The target, a nuclear transport factor 2 family protein from Micrococcales: MTTAQRAVPGGTFAGQYHCCMDRAARIARFIDRQYVSDEGDVRQNVESLFAADLVYHTGEQTLSREDLVVIGTTVRATPQRSRYIEARDFEQQGDVVRWRLSAHLPATDSEDEDLHQESVVTALFGPDEKVIRVWSTPAA

The starting binder, a 115-residue nanobody numbered sequentially along its chain: QVQLQESGGGLVQAGGSLRLSCAASGSTIGNHRVTWYRQAPGKQREWVATMSPDDITSYASSVEGRFTLSRDNAKNTVYLQMNSLKPEDTAVYYCNLKIGFVNYWGQGTQVTVSS

Backbone model:
Amino acid sequence: MTTAQRAVPGGTFAGQYHCCMDRAARIARFIDRQYVSDEGDVRQNVESLFAADLVYHTGEQTLSREDLVVIGTTVRATPQRSRYIEARDFEQQGDVVRWRLSAHLPATDSEDEDLHQESVVTALFGPDEKVIRVWSTPAA
Amino acid sequence: QVQLQESGGGLVQAGGSLRLSCAASGSTIGNHRVTWYRQAPGKQREWVATMSPDDITSYASSVEGRFTLSRDNAKNTVYLQMNSLKPEDTAVYYCNLKIGFVNYWGQGTQVTVSS
């Protein structure tokens, strides 16, 4: 949905869509900018959404905010057209946003396999409207 | 850019020992998964040992009891201590660092075990 909201500058609140969809939209924008369109600086994109004390659980691993910067920098070195990432089915309840992620990312070395991932991802927003926790689990 | 450098390989007599090092730059090894593989000429790369988060280790049956992993985060390095080496341990040894879904590889270090 690319509809511009320029008809009502300031004025009254837009109800629950203003609050709830902003968080899901921020996540979708980050995924697109960081991994699909390669827009913006890798570190600035990460720091605009994620808190400094981020804990990102993915399988047996725990990733820091700095780890996301390293990952983003590495993905930027791969050809954009070889990547596929789609985030869909966003649901929000309070400070928690949940979505499904489909990803195919090229290997960075000929000895590696490409990443193929279907997952359910949950993010918890904390103070300052930044993500403090993420859980990523495989999906069917 | 993340780079891994293996070192510590060389020529050793059967029954001898070597300690391989996998040193990282451009990122910290931290609590991330590090895996050693090896590849002999004309063979597929085979798994040797894995250091998983929280220093959980696992080993291929062919090396268990002879090889030991350790991690030194102050030096940003994982070690593979190889004891009781056999000629069949002769290979190029590679380390792999996994951060999230991304794998980083070193260029390898040659280990040659003479009879």

The site on the target combines a helical face (D67, V70, I71, T73, T74, V75), strand residues (T58, Q61, L63, L105, L115, Q117) and acidic loop residues (E60, D109, E111, D112).

The nanobody meets it mainly through CDR3. Binder residues I99, F101 and V102 gather around target I71, the backbone of G100 hydrogen-bonds to target Q61, and Y104 hydrogen-bonds to target T74. From CDR1, H32 bonds to target D67 and R33 forms a salt bridge with target E60, while framework residues R45 and W105 rest against the target's acidic D109–D112 loop.

Each edit's effect is inferred from a model's assessment of the predicted interface, so structures and outcomes alike are computed, not measured.

## Mutant 1: F101Y, V102Y and Y104R

In our computational screen, the CDR3 edits F101Y, V102Y and Y104R are together predicted to weaken binding. Y101 keeps target L105 and L115 but lets go of I71 and V75, while Y102 spreads from target I71 to T74, V75 and T108. R104 loses the tyrosine's hydrogen bond and packing with target T74, and binder W105 loses its bond to target D112. The losses may outweigh the gains, but no single edit can be blamed.

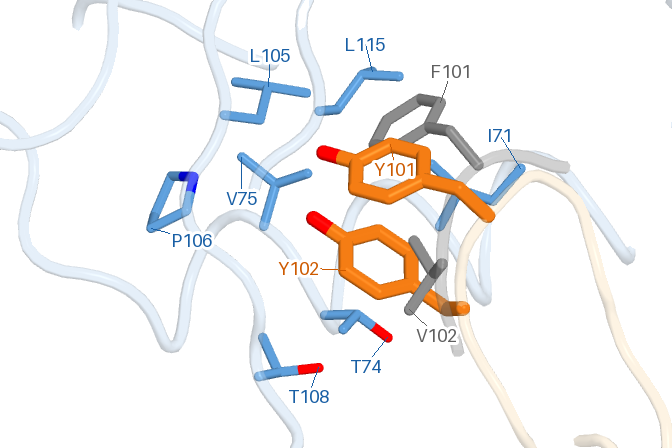
V102Y and F101Y, with old side chains in gray, new ones in orange, and target residues including I71, T74, V75, L105 and L115 in blue. Only one of the repeated predictions is pictured each time, with dashes for its possible hydrogen bonds; the text goes by what most predictions agree on, which may be fewer bonds.

## Mutant 2: G26L

With G26L in CDR1, the nanobody is expected to rank below the running best, still the starting design. Glycine and leucine both merely graze target V70, so the contacts don't explain the drop. The loop may need glycine's flexibility here.

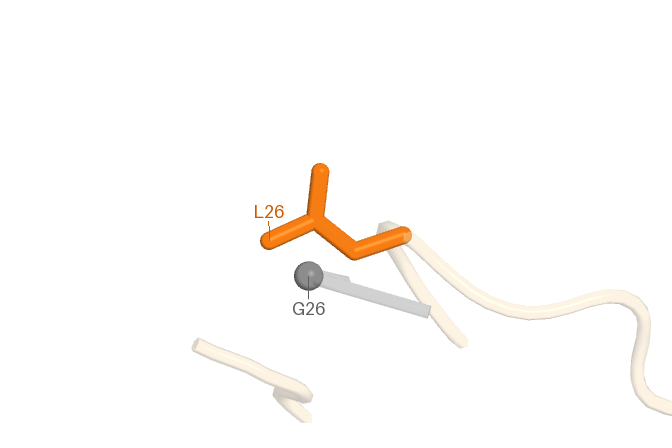
G26L, with no target residue near enough to draw.

## Mutant 3: D55G

For the binder carrying D55G, predicted association with the target is favored over the running best. This CDR2 position has no lasting contact with the target before or after. Elsewhere, binder S27 and Y104 stop packing against target V70 and T74 respectively, so the contacts offer no explanation. Removing a negative charge might help against an acidic site, or glycine might relax the loop. D55G is carried forward.

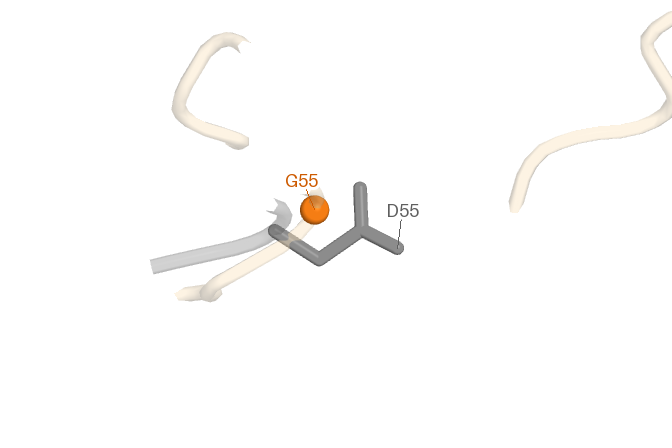
D55G, with no target residue within drawing range.

## Mutant 4: G100F, N103L and Y104W

Combining G100F, N103L and Y104W is predicted to weaken binding sharply. F100 keeps the backbone bond to target Q61 and presses against T58, L63, I71 and L115, but binder F101 comes away from target I71 and V75. L103 puts a hydrophobic group against the target's acidic D109 and D112, and W104 lacks the hydrogen bond to target T74. Any of the three CDR3 edits could be costly, and none is kept.

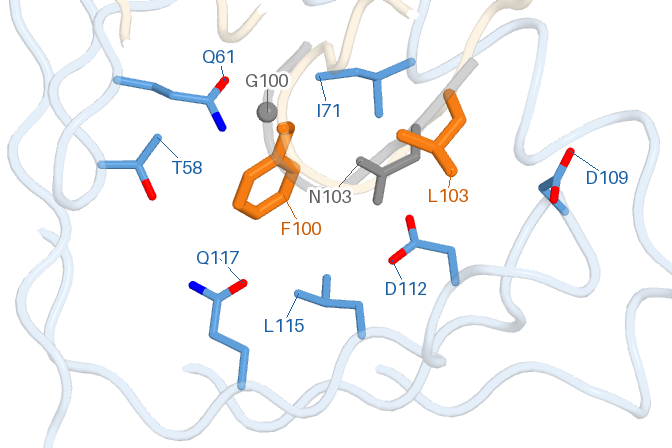
G100F and N103L among target residues including T58, Q61, I71, D109, D112 and L115.

## Mutant 5: G100H

With G100H alone, the modelled binder ranks far below the running best. The backbone bond to target Q61 survives, and the new ring meets target T58, L63 and I71, while binder F101 again loses target V75. More contact need not mean a better fit: a side chain here may crowd a loop that glycine lets lie close to the target.

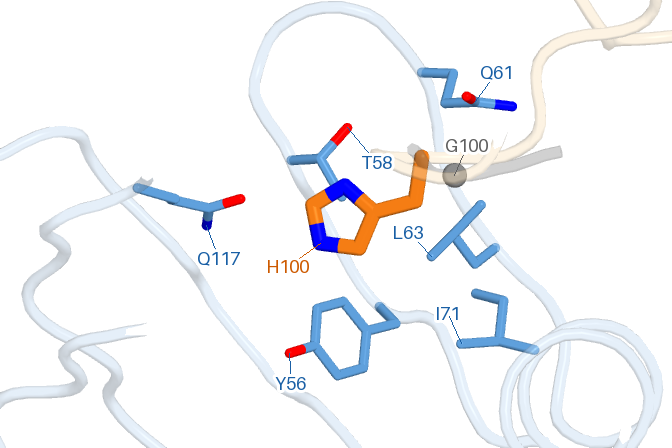
G100H with nearby target residues, including T58, Q61, L63 and I71.

## Mutant 6: V102F

For the binder carrying V102F, computed association is favored over the running best. In that design, valine rests only on target T74, whereas phenylalanine covers I71, T74 and V75. Its binder neighbor F101 leaves target I71, V75 and L105 and picks up Q117. The larger ring seems to suit this mostly hydrophobic face of the helix, taking over some of F101's role. V102F joins D55G in the running best.

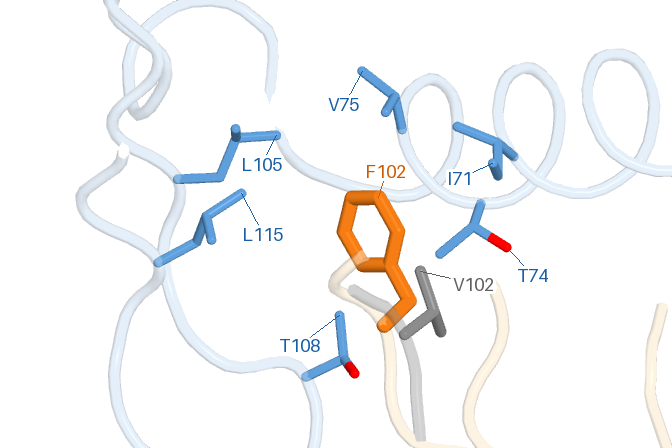
V102F with target I71, T74, V75, L105, T108 and L115.

## Mutant 7: P53K

Our screen predicts that P53K, in CDR2, weakens binding. Proline sits against target E60, while lysine only brushes E60 and T62. A positive charge near a glutamate looks attractive, but no salt bridge forms, and the edit probably sacrifices a snug contact and some loop rigidity for little return.

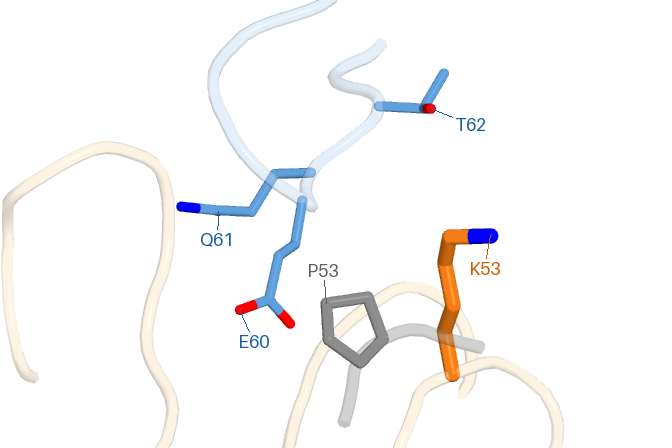
P53K beside target E60, Q61 and T62.

## Mutant 8: F101Q

With F101Q, the binder is expected to rank alongside the running best. Glutamine stays against target L115 but drops Q117, and binder F102 now reaches L115 as well. With F102 covering the helix, an aromatic ring at position 101 appears dispensable. The running best is unchanged.

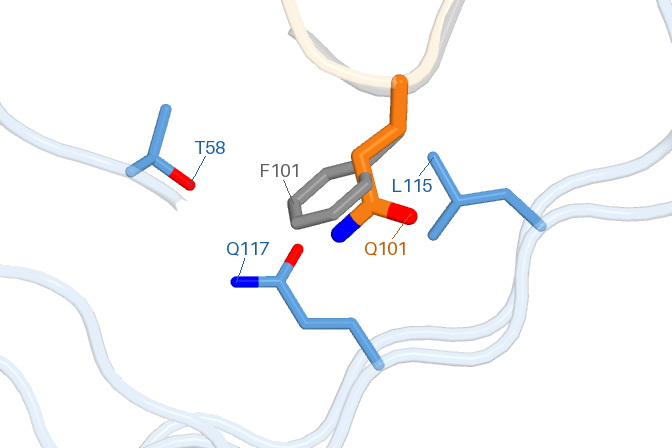
F101Q near target T58, L115 and Q117.

## Mutant 9: I56T, F101E and N103H

For the binder carrying I56T, F101E and N103H, modelled association is favored over the running best. Position 56, in CDR2, makes no consistent target contact with either side chain. In CDR3, E101 keeps target L115 and loses Q117, as glutamine does, and H103 only skims target D112, where asparagine sat closely. These thinner contacts don't account for the gain, and the comparison cannot single out one edit. All three are carried forward.

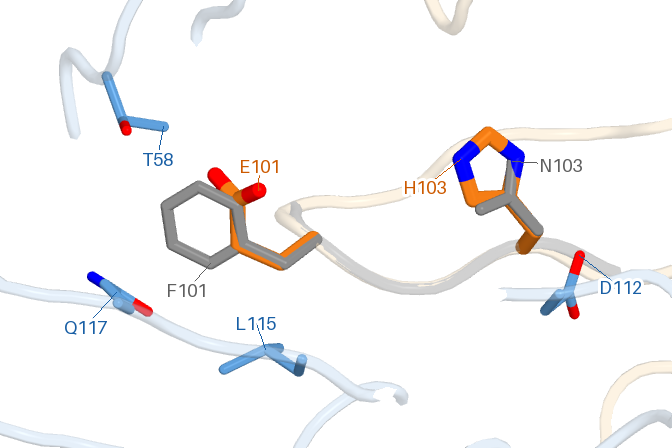
F101E and N103H with target T58, D112, L115 and Q117.

## Mutant 10: Y104F

In the screen, Y104F is predicted to leave binding about the same. Removing the hydroxyl removes the hydrogen bond to target T74, but the ring still lies on T74 and now on V70 too. Either the bond contributes little or the extra packing makes up for it. The running best keeps tyrosine.

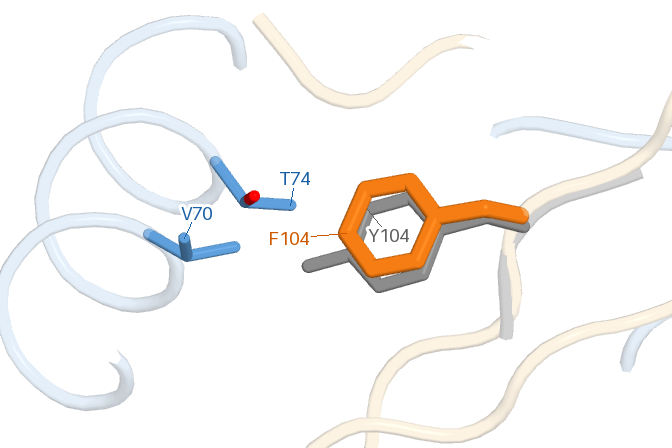
Y104F next to target V70 and T74.

## Mutant 11: G100R

With G100R, the binder's predicted rank falls far below the running best. The model cannot place this mutant reliably, so there are no new contacts to compare with glycine's backbone bond to target Q61. A long, charged side chain is plausibly hard to fit beside the target's hydrophobic L63 and I71.

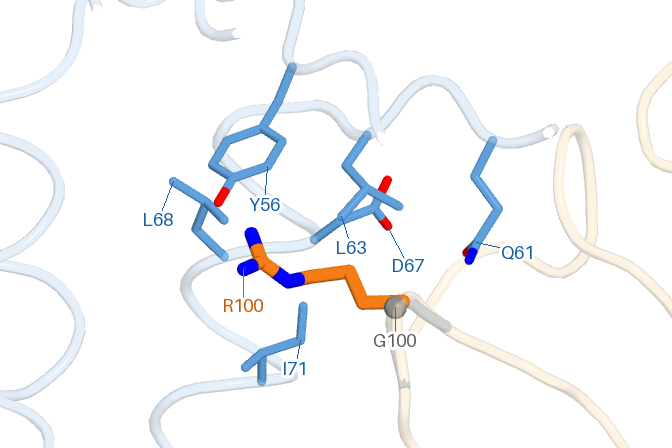
G100R laid onto the earlier design's pose, with target residues including Q61, L63, D67 and I71.

## Mutant 12: H103N

For the binder carrying H103N, predicted association is on par with the running best. Restoring the original asparagine turns a glancing contact with target D112 back into a close one, without evident benefit. This suggests that mutant 9 owes its gain to I56T, F101E or both. H103 stays.

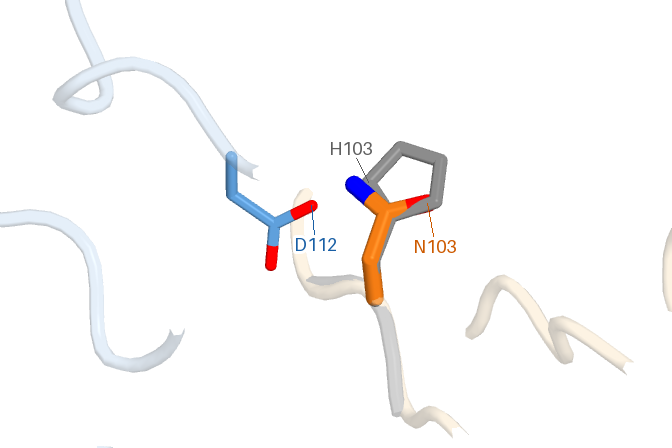
H103N beside target D112.

## Mutant 13: H32K

The CDR1 edit H32K is predicted to make little difference to binding. Histidine's hydrogen bond to target D67 becomes a salt bridge from lysine. Pairing charges also means stripping water from them and restraining a flexible side chain, which may cancel the added attraction. The running best retains H32.

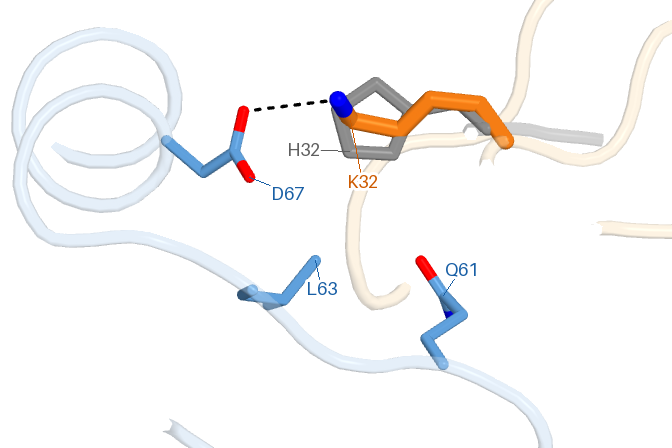
H32K with target Q61, L63 and D67.

## Mutant 14: S27Y

With S27Y, also in CDR1, the binder is expected to rank below the running best. Serine has only slight contact with target D67 and V70, while tyrosine leans on both and hydrogen-bonds to D67. These added contacts leave the decline unexplained, though fitting in the large ring could strain the loop.

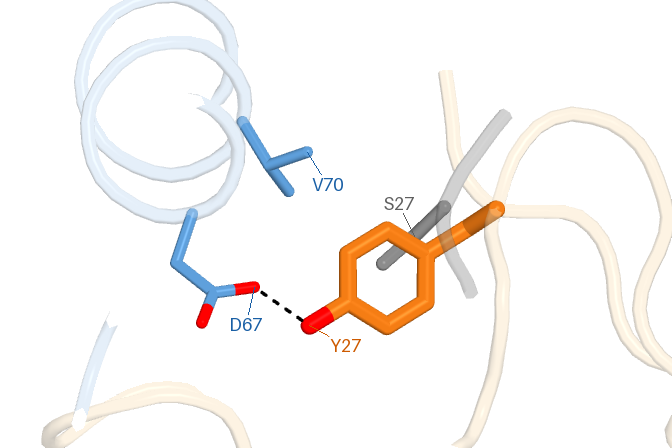
S27Y near target D67 and V70.

## Mutant 15: G100T

For the binder carrying G100T, computed association is strongly disfavored relative to the running best. Threonine preserves the backbone bond to target Q61 and adds contact with I71, but binder I99 slips off target D67. Even a modest, branched side chain seems to disturb how this part of CDR3 sits.

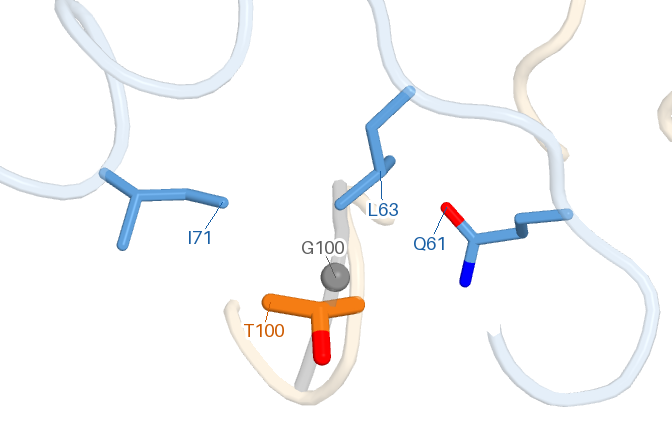
G100T with target Q61, L63 and I71.

## Mutant 16: H32K, G100S and Y104L

Together, H32K, G100S and Y104L are predicted to weaken binding greatly. K32 again pairs with target D67, and S100 holds the backbone bond to target Q61. L104 gives up tyrosine's hydrogen bond and packing with target T74, hardly reaching the helix. Since H32K is neutral alone, suspicion falls on losing the glycine, the aromatic ring or both.

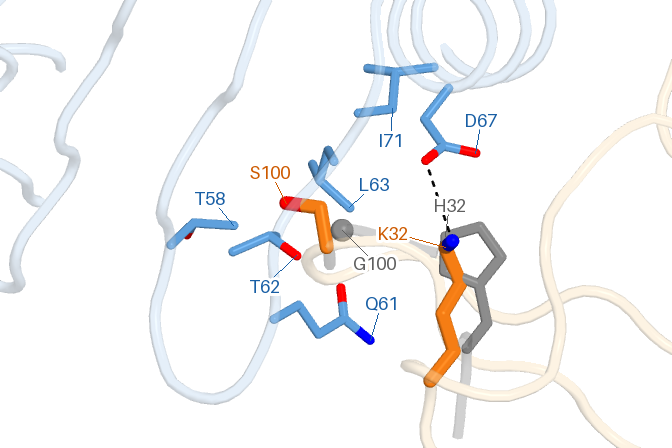
G100S and H32K with target T58, Q61, T62, L63, D67 and I71.

## Mutant 17: G100L

With G100L, the modelled binder lands far below the running best. Leucine retains the backbone bond to target Q61 and finds chemically suitable partners in L63 and I71. Farther away, however, binder R45 and W105 both lose their packing against target E111, which hints that making room for leucine shifts the nanobody.

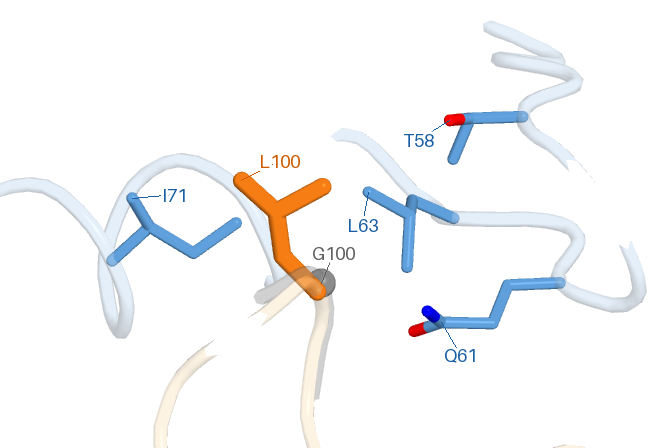
G100L among target T58, Q61, L63 and I71.

## Mutant 18: G100N

For the binder carrying G100N, predicted association is heavily disfavored relative to the running best. Like leucine, asparagine keeps the bond to target Q61 and adds contact with L63 and I71. Polar and hydrophobic side chains fare alike, suggesting that the issue is limited space or a backbone shape that only glycine adopts comfortably.

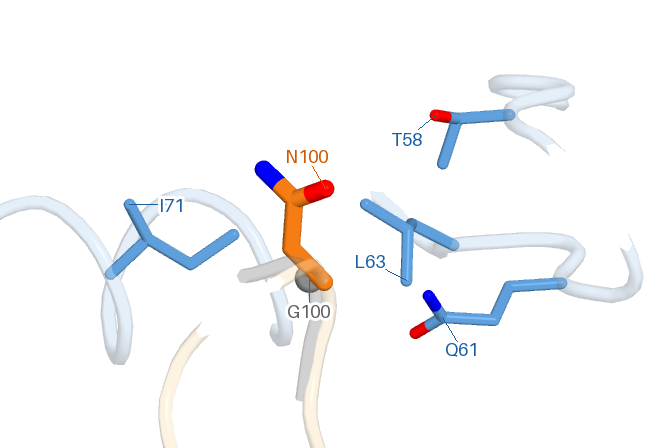
G100N beside target T58, Q61, L63 and I71.

## The overall best

The best design is mutant 9, which carries D55G, I56T, F101E, V102F and N103H. It is predicted to bind far better than the starting nanobody, and its interface is modelled with confidence.

Its sequence: QVQLQESGGGLVQAGGSLRLSCAASGSTIGNHRVTWYRQAPGKQREWVATMSPDGTTSYASSVEGRFTLSRDNAKNTVYLQMNSLKPEDTAVYYCNLKIGEFHYWGQGTQVTVSS

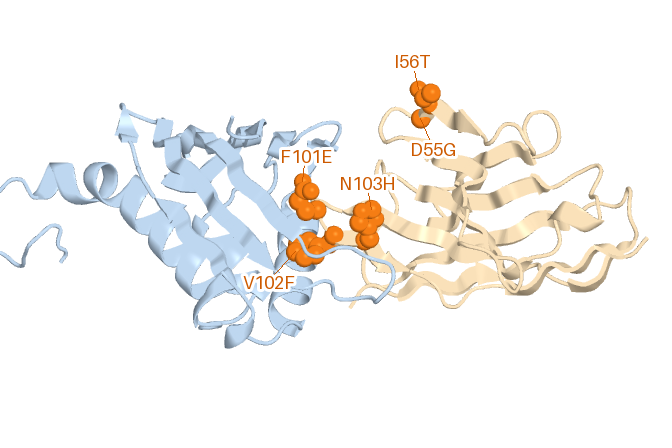
The whole final complex, with the target in pale blue, the binder in pale orange, and side chains that differ from the start as orange spheres.

## What this target wants

The predictions favor a CDR3 with glycine at position 100, its backbone bonded to target Q61, and phenylalanine at 102, spread across target I71, T74, V75 and L115. At binder position 104, tyrosine and phenylalanine serve about equally against target T74. Arginine, tryptophan and leucine appear there only in lower-ranked combinations, so their individual effects are uncertain. With F102 in place, position 101 can be polar, and 103 accepts histidine or asparagine.

Around that core, the model accepts histidine or lysine at binder position 32 as a partner for target D67, and prefers proline to lysine at 53, beside target E60. Binder I99 sits on the helix, R33 and R45 form salt bridges with target E60 and E111, and W105 lies along the acidic loop, though no mutant tests these four. Away from the contacts, glycine is favored over aspartate at binder position 55.

The predictions argue against leucine at binder position 26, tyrosine at 27 and, above all, a side chain at 100. Every mutant that replaces that glycine ranks far lower, even when the replacement touches more of the target.